Engineer: The target is the cell division protein SepF from a Candidatus Aenigmatarchaeota archaeon: MGLLSDLFKGLKAEEDLMEVPEEGEERPRVNVRVEKLHDFVDVERISRLLKEGNIIFLKTAELQKKDLGEFQNSVQKLKRNCTQFGWDIVGLEEGYLILTPAFARIER

The starting design is a nanobody: QVQLVESGGGLVQPGGSLRLSCAASGFTIEDYLMAWFRQAPGKEREGVSWLAPFTGFTTYVDSVKDRFTISRHNANNTVYLQMNMLKPEDTAIYYCAAVGTVRNPSKPSSYDYWGQGTQVTVSS

Here is the predicted structure of the unmutated complex.
Amino acid sequence: MGLLSDLFKGLKAEEDLMEVPEEGEERPRVNVRVEKLHDFVDVERISRLLKEGNIIFLKTAELQKKDLGEFQNSVQKLKRNCTQFGWDIVGLEEGYLILTPAFARIER
Amino acid sequence: QVQLVESGGGLVQPGGSLRLSCAASGFTIEDYLMAWFRQAPGKEREGVSWLAPFTGFTTYVDSVKDRFTISRHNANNTVYLQMNMLKPEDTAIYYCAAVGTVRNPSKPSSYDYWGQGTQVTVSS
Repeated sequence: MGLLSDLFKGLKAEEDLMEVPEEGEERPRVNVRVEKLHDFVDVERISRLLKEGNIIFLKTAELQKKDLGEFQNSVQKLKRNCTQFGWDIVGLEEGYLILTPAFARIER
Repeated sequence: QVQLVESGGGLVQPGGSLRLSCAASGFTIEDYLMAWFRQAPGKEREGVSWLAPFTGFTTYVDSVKDRFTISRHNANNTVYLQMNMLKPEDTAIYYCAAVGTVRNPSKPSSYDYWGQGTQVTVSS
């Protein structure tokens, strides 16, 4: 009881030095990022950005032209991640994808 | 069970047009790499056209580029191949194929699901 309370008070004191208890990002802003899918390894990077609450406009046309198989495998992995984490995904013309984090939905 | 059923083949004169359909069941075509292959008498089965998942990006072999158009209608889970300016060398059995994870999209052995094929004959 007291031991945990003391630890918590210590953490609070440090918080004052950081200007405003930015209860984290009180969600003042949602970032929309324009990203490019270069290869399969990028799927992890895009997924991390989505976990951080970013909306992603993802350019994929160059990968599709360079290596259709790697594009297929990347999109399958992105789709699985969307299902797992509650994200949304939709394709646009010119090889763009829009991906949204769990708090956002794509109105169709 | 997964099923692909092609239709729309037939006999046509050179310069004519046909539209092939591939009705899919058991999976959602938007999530898969969809492809048309063809096999002419005495030849190996070869890729013709590909439709990427989600984006709908299309790819064609050079011999059919600007004459064939692959498309899909997600609501009825059907892929199409519009074939215009048909030539005798387009005579073949046309197959619809689908795969989720693929190593080489040009190789028939990479595909998990196949239709039974529909005959296209271009007769002079």

How does it sit on the target?

Analyst: The predictions give it no reliable placement. All structures and binding effects here are computed estimates that experiments would have to confirm. Numbering runs sequentially along each chain, without an antibody scheme.

Engineer: The first trial is F54V, in the binder's CDR2. Does it help or hurt?

Analyst: It is predicted to hurt. Valine trades an aromatic ring for a short, branched side chain, but neither version settles on the target, so no contact explains the decline.

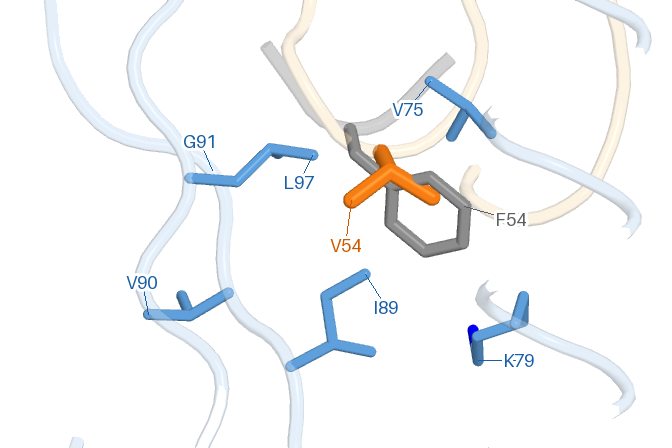
F54V near target Val75, Lys79 and Ile89, with the old side chain gray, the new one orange and target residues blue. In every panel, a dashed line is a polar contact in that particular model; the description keeps to bonds found in a majority of the models.

Engineer: Is A52Y, also in CDR2, expected to increase affinity?

Analyst: No, a decrease is expected. Tyrosine needs far more room than alanine, though with the pose still uncertain, crowding is only a guess.

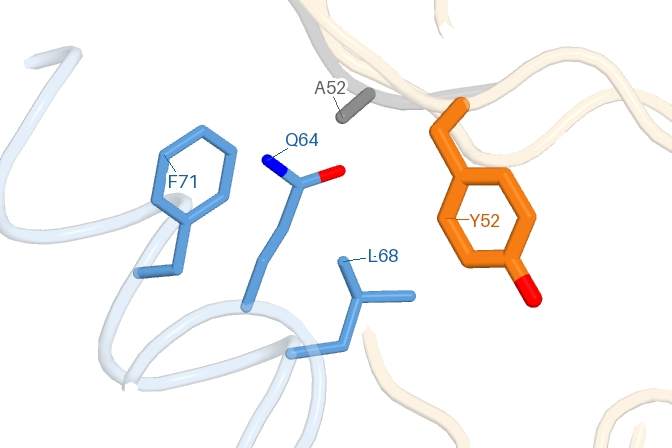
A52Y beside target Gln64, Leu68 and Phe71.

Engineer: Does A52V improve binding?

Analyst: No, predicted binding is worse, and the pose stays unresolved. Even two extra methyl groups are unwelcome, suggesting that this position favors a small residue.

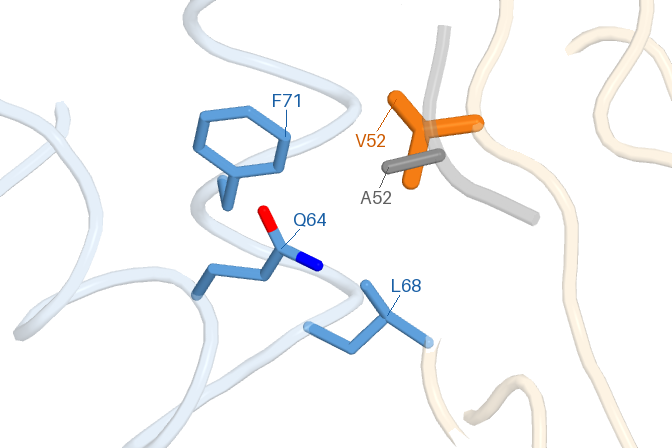
A52V with target Gln64, Leu68 and Phe71.

Engineer: Does F57N, further along CDR2, help or hurt?

Analyst: It hurts, by prediction. A small polar amide replaces the hydrophobic ring, and there is still no dependable interface to interpret.

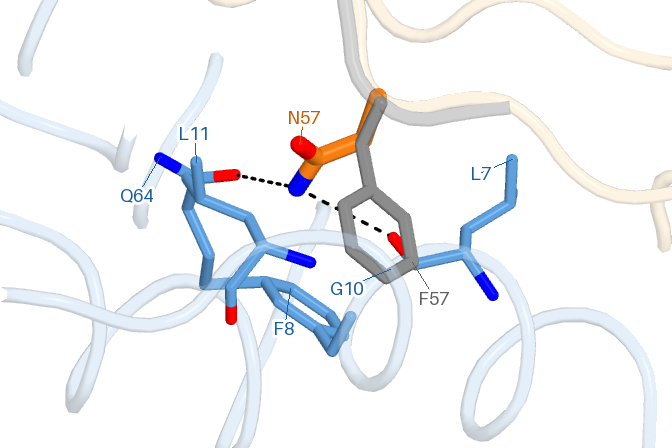
F57N near target Leu7, Phe8 and Leu11, with the old binder laid onto the new pose.

Engineer: Is G100H+V102I, in CDR3, expected to raise affinity?

Analyst: No, it is expected to fall. Both replacements add bulk, and histidine also restricts a flexible backbone. Neither can be singled out, and the placement remains uncertain.

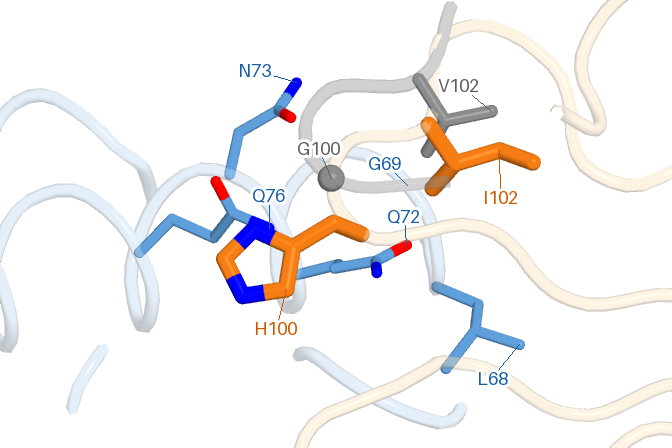
G100H+V102I alongside target Gly69, Gln72, Asn73 and Gln76.

Engineer: Does A52N+V102Q improve binding?

Analyst: No, modelled binding worsens. Larger polar amides enter CDR2 and CDR3 without establishing a pose, so the reason is unclear. The starting sequence remains the working design.

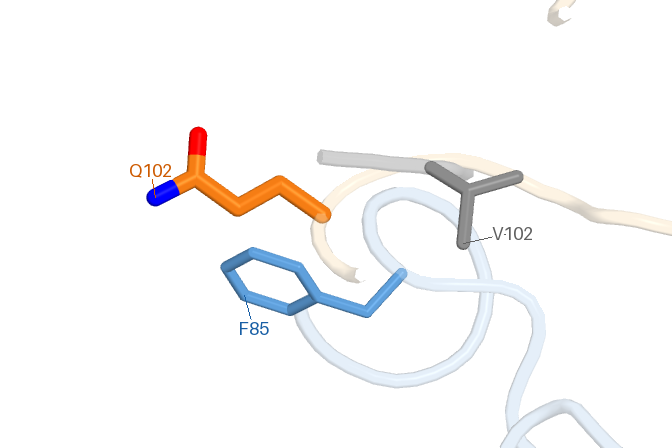
V102Q near target Phe85, with the old binder laid onto the new pose.

Engineer: Does F57Y help or hurt?

Analyst: It is predicted to help, and it joins the working design. The nanobody now takes a defined position, with Tyr57 resting against Gln64 and Lys65 on a target helix. Tyrosine keeps the ring and adds a hydroxyl, which plausibly suits these long side chains with polar tips, although no specific hydrogen bond accounts for the gain.

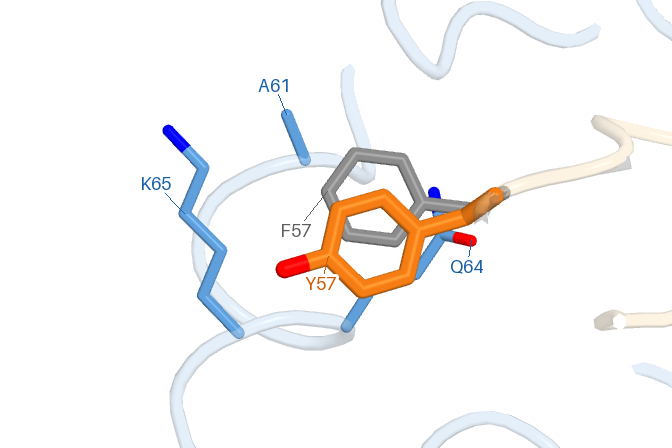
F57Y next to target Ala61, Gln64 and Lys65.

Engineer: With Tyr57 in place, is W50L in CDR2 expected to increase affinity?

Analyst: No, a large decrease is expected. Trp50 lies against the target's Leu68, and with leucine the pose becomes unreliable. Hydrophobicity alone seems insufficient; the broad indole may supply reach or support the surrounding loops.

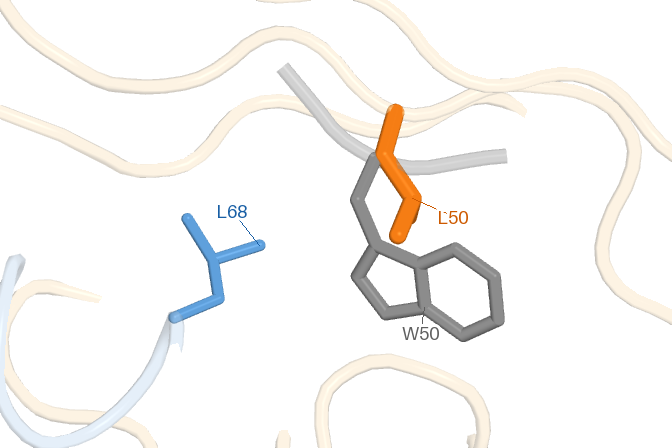
W50L with target Leu68.

Engineer: Does S110N, in CDR3, improve binding?

Analyst: No, the prediction is worse. Ser110 has no consistent contact with the target, yet asparagine unsettles the pose. The contacts don't explain this; an effect on loop shape is possible.

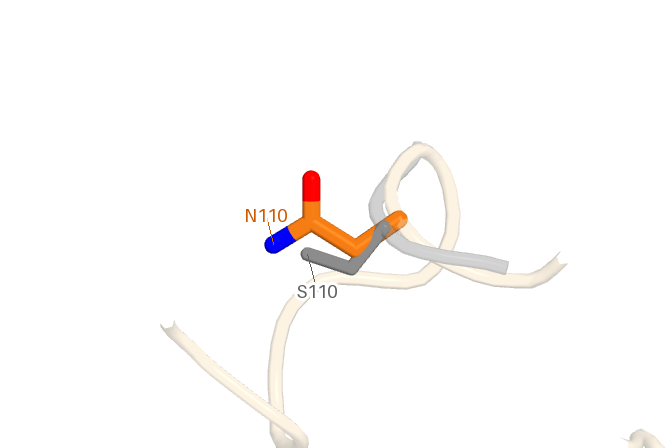
S110N, with no target residue close enough to draw.

Engineer: Does Y57E help or hurt?

Analyst: It hurts badly in the predictions. Tyrosine's packing against target Gln64 and Lys65 gives way to an uncertain placement. A negative charge might look attractive beside lysine, but it apparently cannot substitute for the ring.

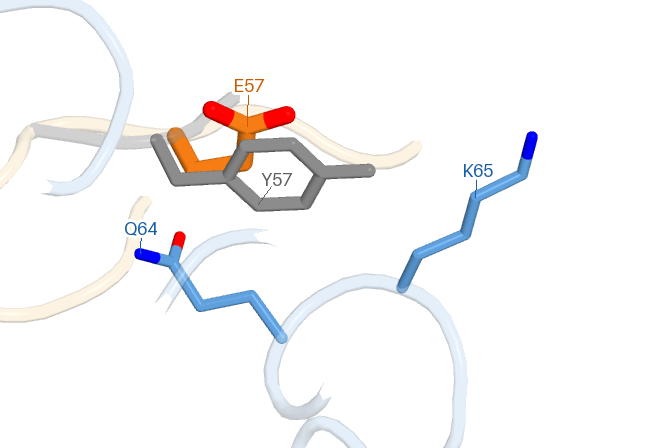
Y57E beside target Gln64 and Lys65.

Engineer: Is V99T, in CDR3, expected to increase affinity?

Analyst: No real change is expected, so valine stays. Val99 makes a backbone hydrogen bond to target Gln72, whereas Thr99 only grazes that residue. The side chains are similar in shape, and that bond seems to matter little.

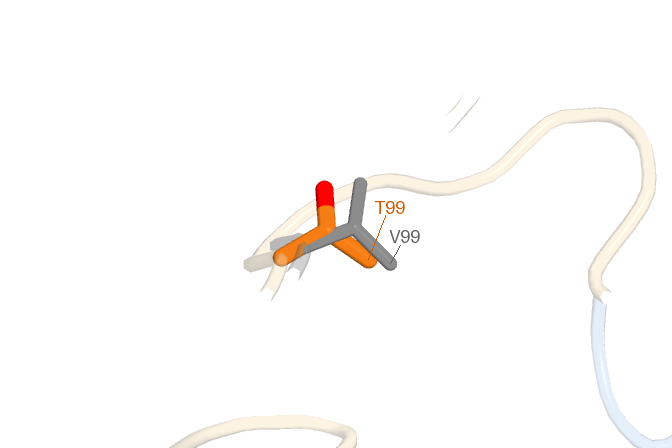
V99T, with no target residue near enough to show.

Engineer: Does Y57S improve binding?

Analyst: No, it is predicted to weaken it. Serine offers a hydroxyl but lacks the ring that reaches target Gln64 and Lys65, and the pose loses definition. Since phenylalanine also trails tyrosine, ring and hydroxyl appear to work together.

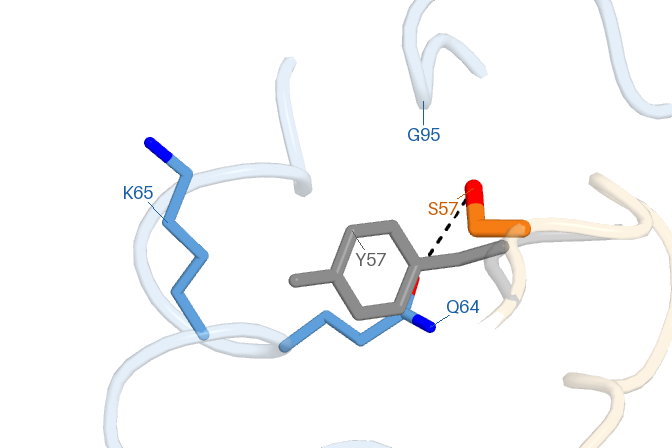
Y57S near target Gln64, Lys65 and Gly95.

Engineer: Does D31L+F54S, spanning CDR1 and CDR2, help or hurt?

Analyst: It is predicted to hurt greatly. In the working design, Asp31 has a backbone hydrogen bond to target Gln76, while Phe54 nestles against target Val75, Lys79 and Ile89, between helix and strand. The variant has no reliable pose. Serine would fill that largely nonpolar site poorly, but the loss of aspartate may contribute too.

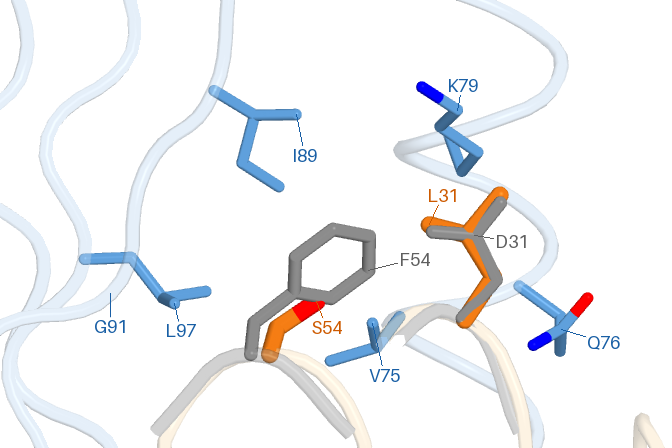
D31L+F54S laid onto the earlier design's pose, with target Val75, Gln76, Lys79 and Ile89.

Engineer: Is Y57K+G100V expected to raise affinity?

Analyst: No, a steep drop is expected. Tyr57's packing and Gly100's backbone hydrogen bond to target Gln72 vanish along with the defined pose. Lysine might repel the target's Lys65, and branched valine might strain CDR3; this trial cannot separate them.

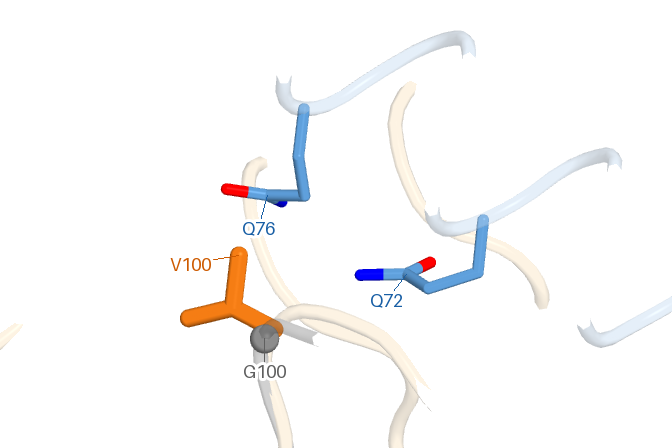
G100V laid onto the earlier design's pose, beside target Gln72 and Gln76.

Engineer: Does G100Y+P105I, both in CDR3, improve binding?

Analyst: Yes, predicted binding improves greatly, and both enter the working design. Tyr100 retains glycine's backbone hydrogen bond to target Gln72, and it also packs against and hydrogen-bonds to target Gln76. Ile105 keeps proline's contact with target Leu68 but gives up Gly69.

Elsewhere, Tyr57 picks up target Leu68, Phe54 loses target Ile89, and Val99 loses its bond to target Gln72. A polar aromatic plausibly suits the glutamine-rich helix, and isoleucine suits a leucine partner, but the credit belongs to the pair.

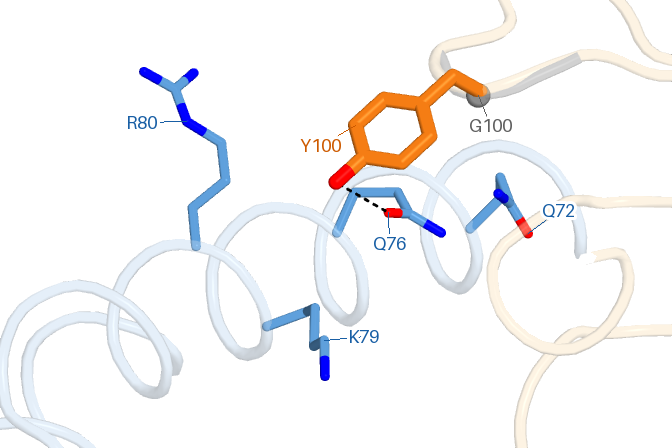
G100Y with target Gln72, Gln76, Lys79 and Arg80.

Engineer: On that background, does Y32I+L33S in CDR1 help or hurt?

Analyst: It hurts severely, by prediction. Tyr32 only brushes target Gln72 and Gln76, while Leu33 packs against target Leu68 and Gln72. After the replacements, no dependable pose remains. Losing leucine's nonpolar surface is a plausible cause, though Tyr32 could also be supporting the loop.

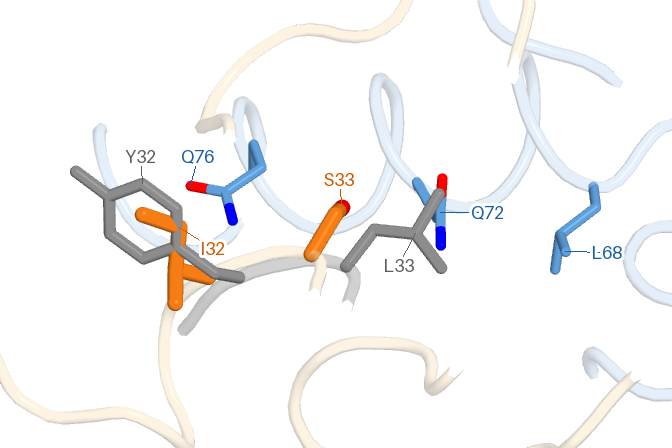
Y32I+L33S near target Leu68, Gln72 and Gln76.

Engineer: Is P53S, in CDR2, expected to increase affinity?

Analyst: Yes, a large increase is expected, and the working design takes it. Pro53 touches target Phe71 and Gln72, whereas Ser53 has no lasting contact, so the benefit looks indirect. Asp31 gains a backbone hydrogen bond to target Gln72 and a salt bridge with target Lys79, and Phe54 recovers target Ile89.

In exchange, Trp50 leaves target Leu68, and Thr55 leaves target Gly95 and Leu97. Removing proline's rigid ring may let the loops seat more favorably.

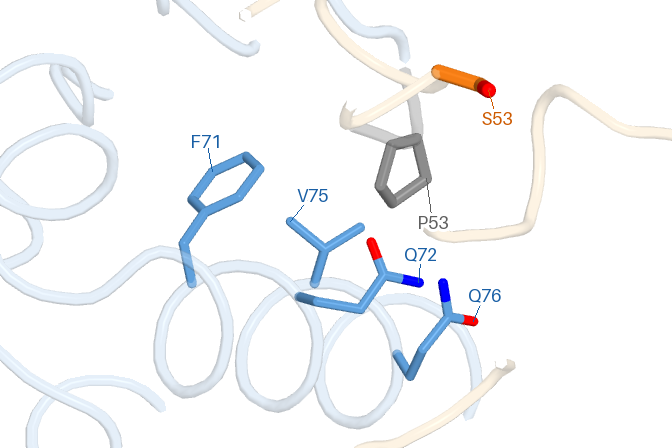
P53S beside target Phe71, Gln72, Val75 and Gln76.

Engineer: Does T55V+Y100L, across CDR2 and CDR3, improve binding?

Analyst: No, modelled binding is much worse. Val55 keeps threonine's packing on target Phe71 and adds Gly91, Gly95 and Leu97, but cannot hydrogen-bond to target Gln64. Leu100 keeps the backbone bond to target Gln72 and the packing on Gln76, but loses the hydrogen bond to Gln76.

Ser53 gains hydrogen bonds to those last two glutamines, while Asp31 loses its bond to target Gln72 and Phe54 slips off target Val90 and Gly91. Both replacements remove a hydroxyl, so lost polar pairing may outweigh the added packing, though their shares are unknown.

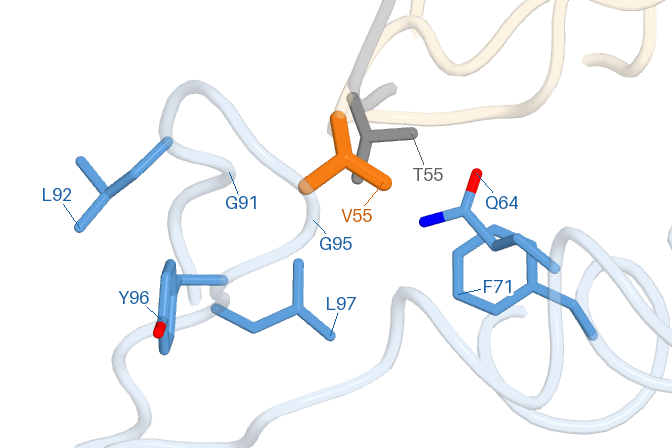
T55V among target Gln64, Phe71, Gly91, Gly95 and Leu97.

Engineer: Does F54N help or hurt?

Analyst: It is predicted to hurt a great deal. Phe54 reaches from Val75 and Lys79 on the target's helix to Ile89, Val90, Gly91 and Leu97 on its strands. Asn54 keeps the helix contacts and adds a hydrogen bond to Lys79, but loses all of that strand packing.

Trp50 regains target Leu68 as Tyr57 loses it, and Ser53 bonds to target Gln72 as Asp31 lets go. A polar bond apparently cannot repay the loss of a large hydrophobic ring here, which fits the declines with valine and with the serine-containing pair.

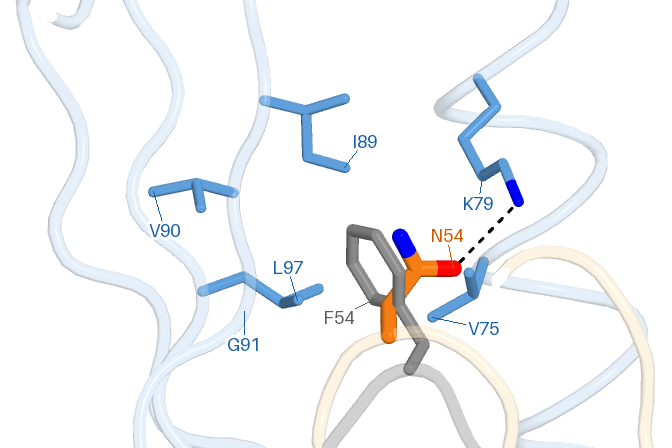
F54N with target Val75, Lys79, Ile89, Val90, Gly91 and Leu97.

Engineer: Which design comes out best overall?

Analyst: The one carrying P53S+F57Y+G100Y+P105I, which has a confidently modelled interface and is predicted to bind far better than the start.

Its sequence is: QVQLVESGGGLVQPGGSLRLSCAASGFTIEDYLMAWFRQAPGKEREGVSWLASFTGYTTYVDSVKDRFTISRHNANNTVYLQMNMLKPEDTAIYYCAAVYTVRNISKPSSYDYWGQGTQVTVSS

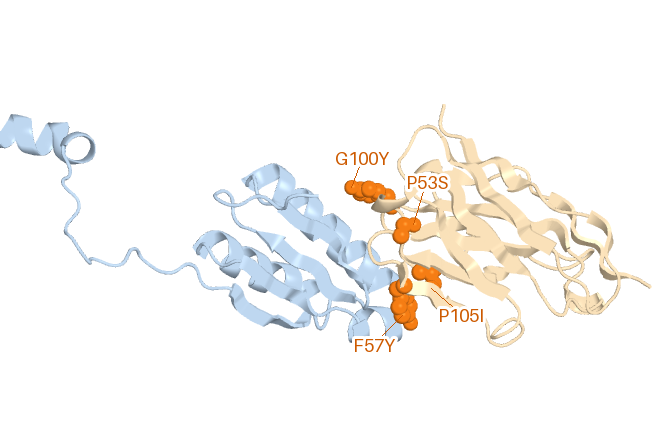
The whole final complex, with the target pale blue, the binder pale orange and side chains that differ from the start as orange spheres.

Engineer: What does this target want from a binder?

Analyst: The predictions favor covering the helical face from target Gln64 to Lys79 and reaching the neighboring strands with a large hydrophobic ring, the binder's Phe54. The target's Leu68 takes nonpolar packing from Leu33, Tyr57 and Ile105, while its Phe71 meets the small Ala52 and Thr55.

Around that packing, they favor polar partners. Thr55 hydrogen-bonds to target Gln64, where Tyr57 also rests. Tyr100 and Asp31 bond to target Gln72 and Gln76, and Asp31 pairs with target Lys79. Thr101 and Val102 extend the contact along target Asn73. At binder position 53, serine is favored over proline, seemingly for what it lets other residues do.

The predictions argue against enlarging Ala52, shrinking Phe54 or Trp50, putting charged or small polar residues at position 57, and changing Ser110 to asparagine. They also disfavor removing the hydroxyls at 55 and 100 together, or replacing Tyr32 and Leu33 with isoleucine and serine. Added contacts are not enough when they come at the cost of the aromatic packing and hydrogen bonds that appear to hold this interface together.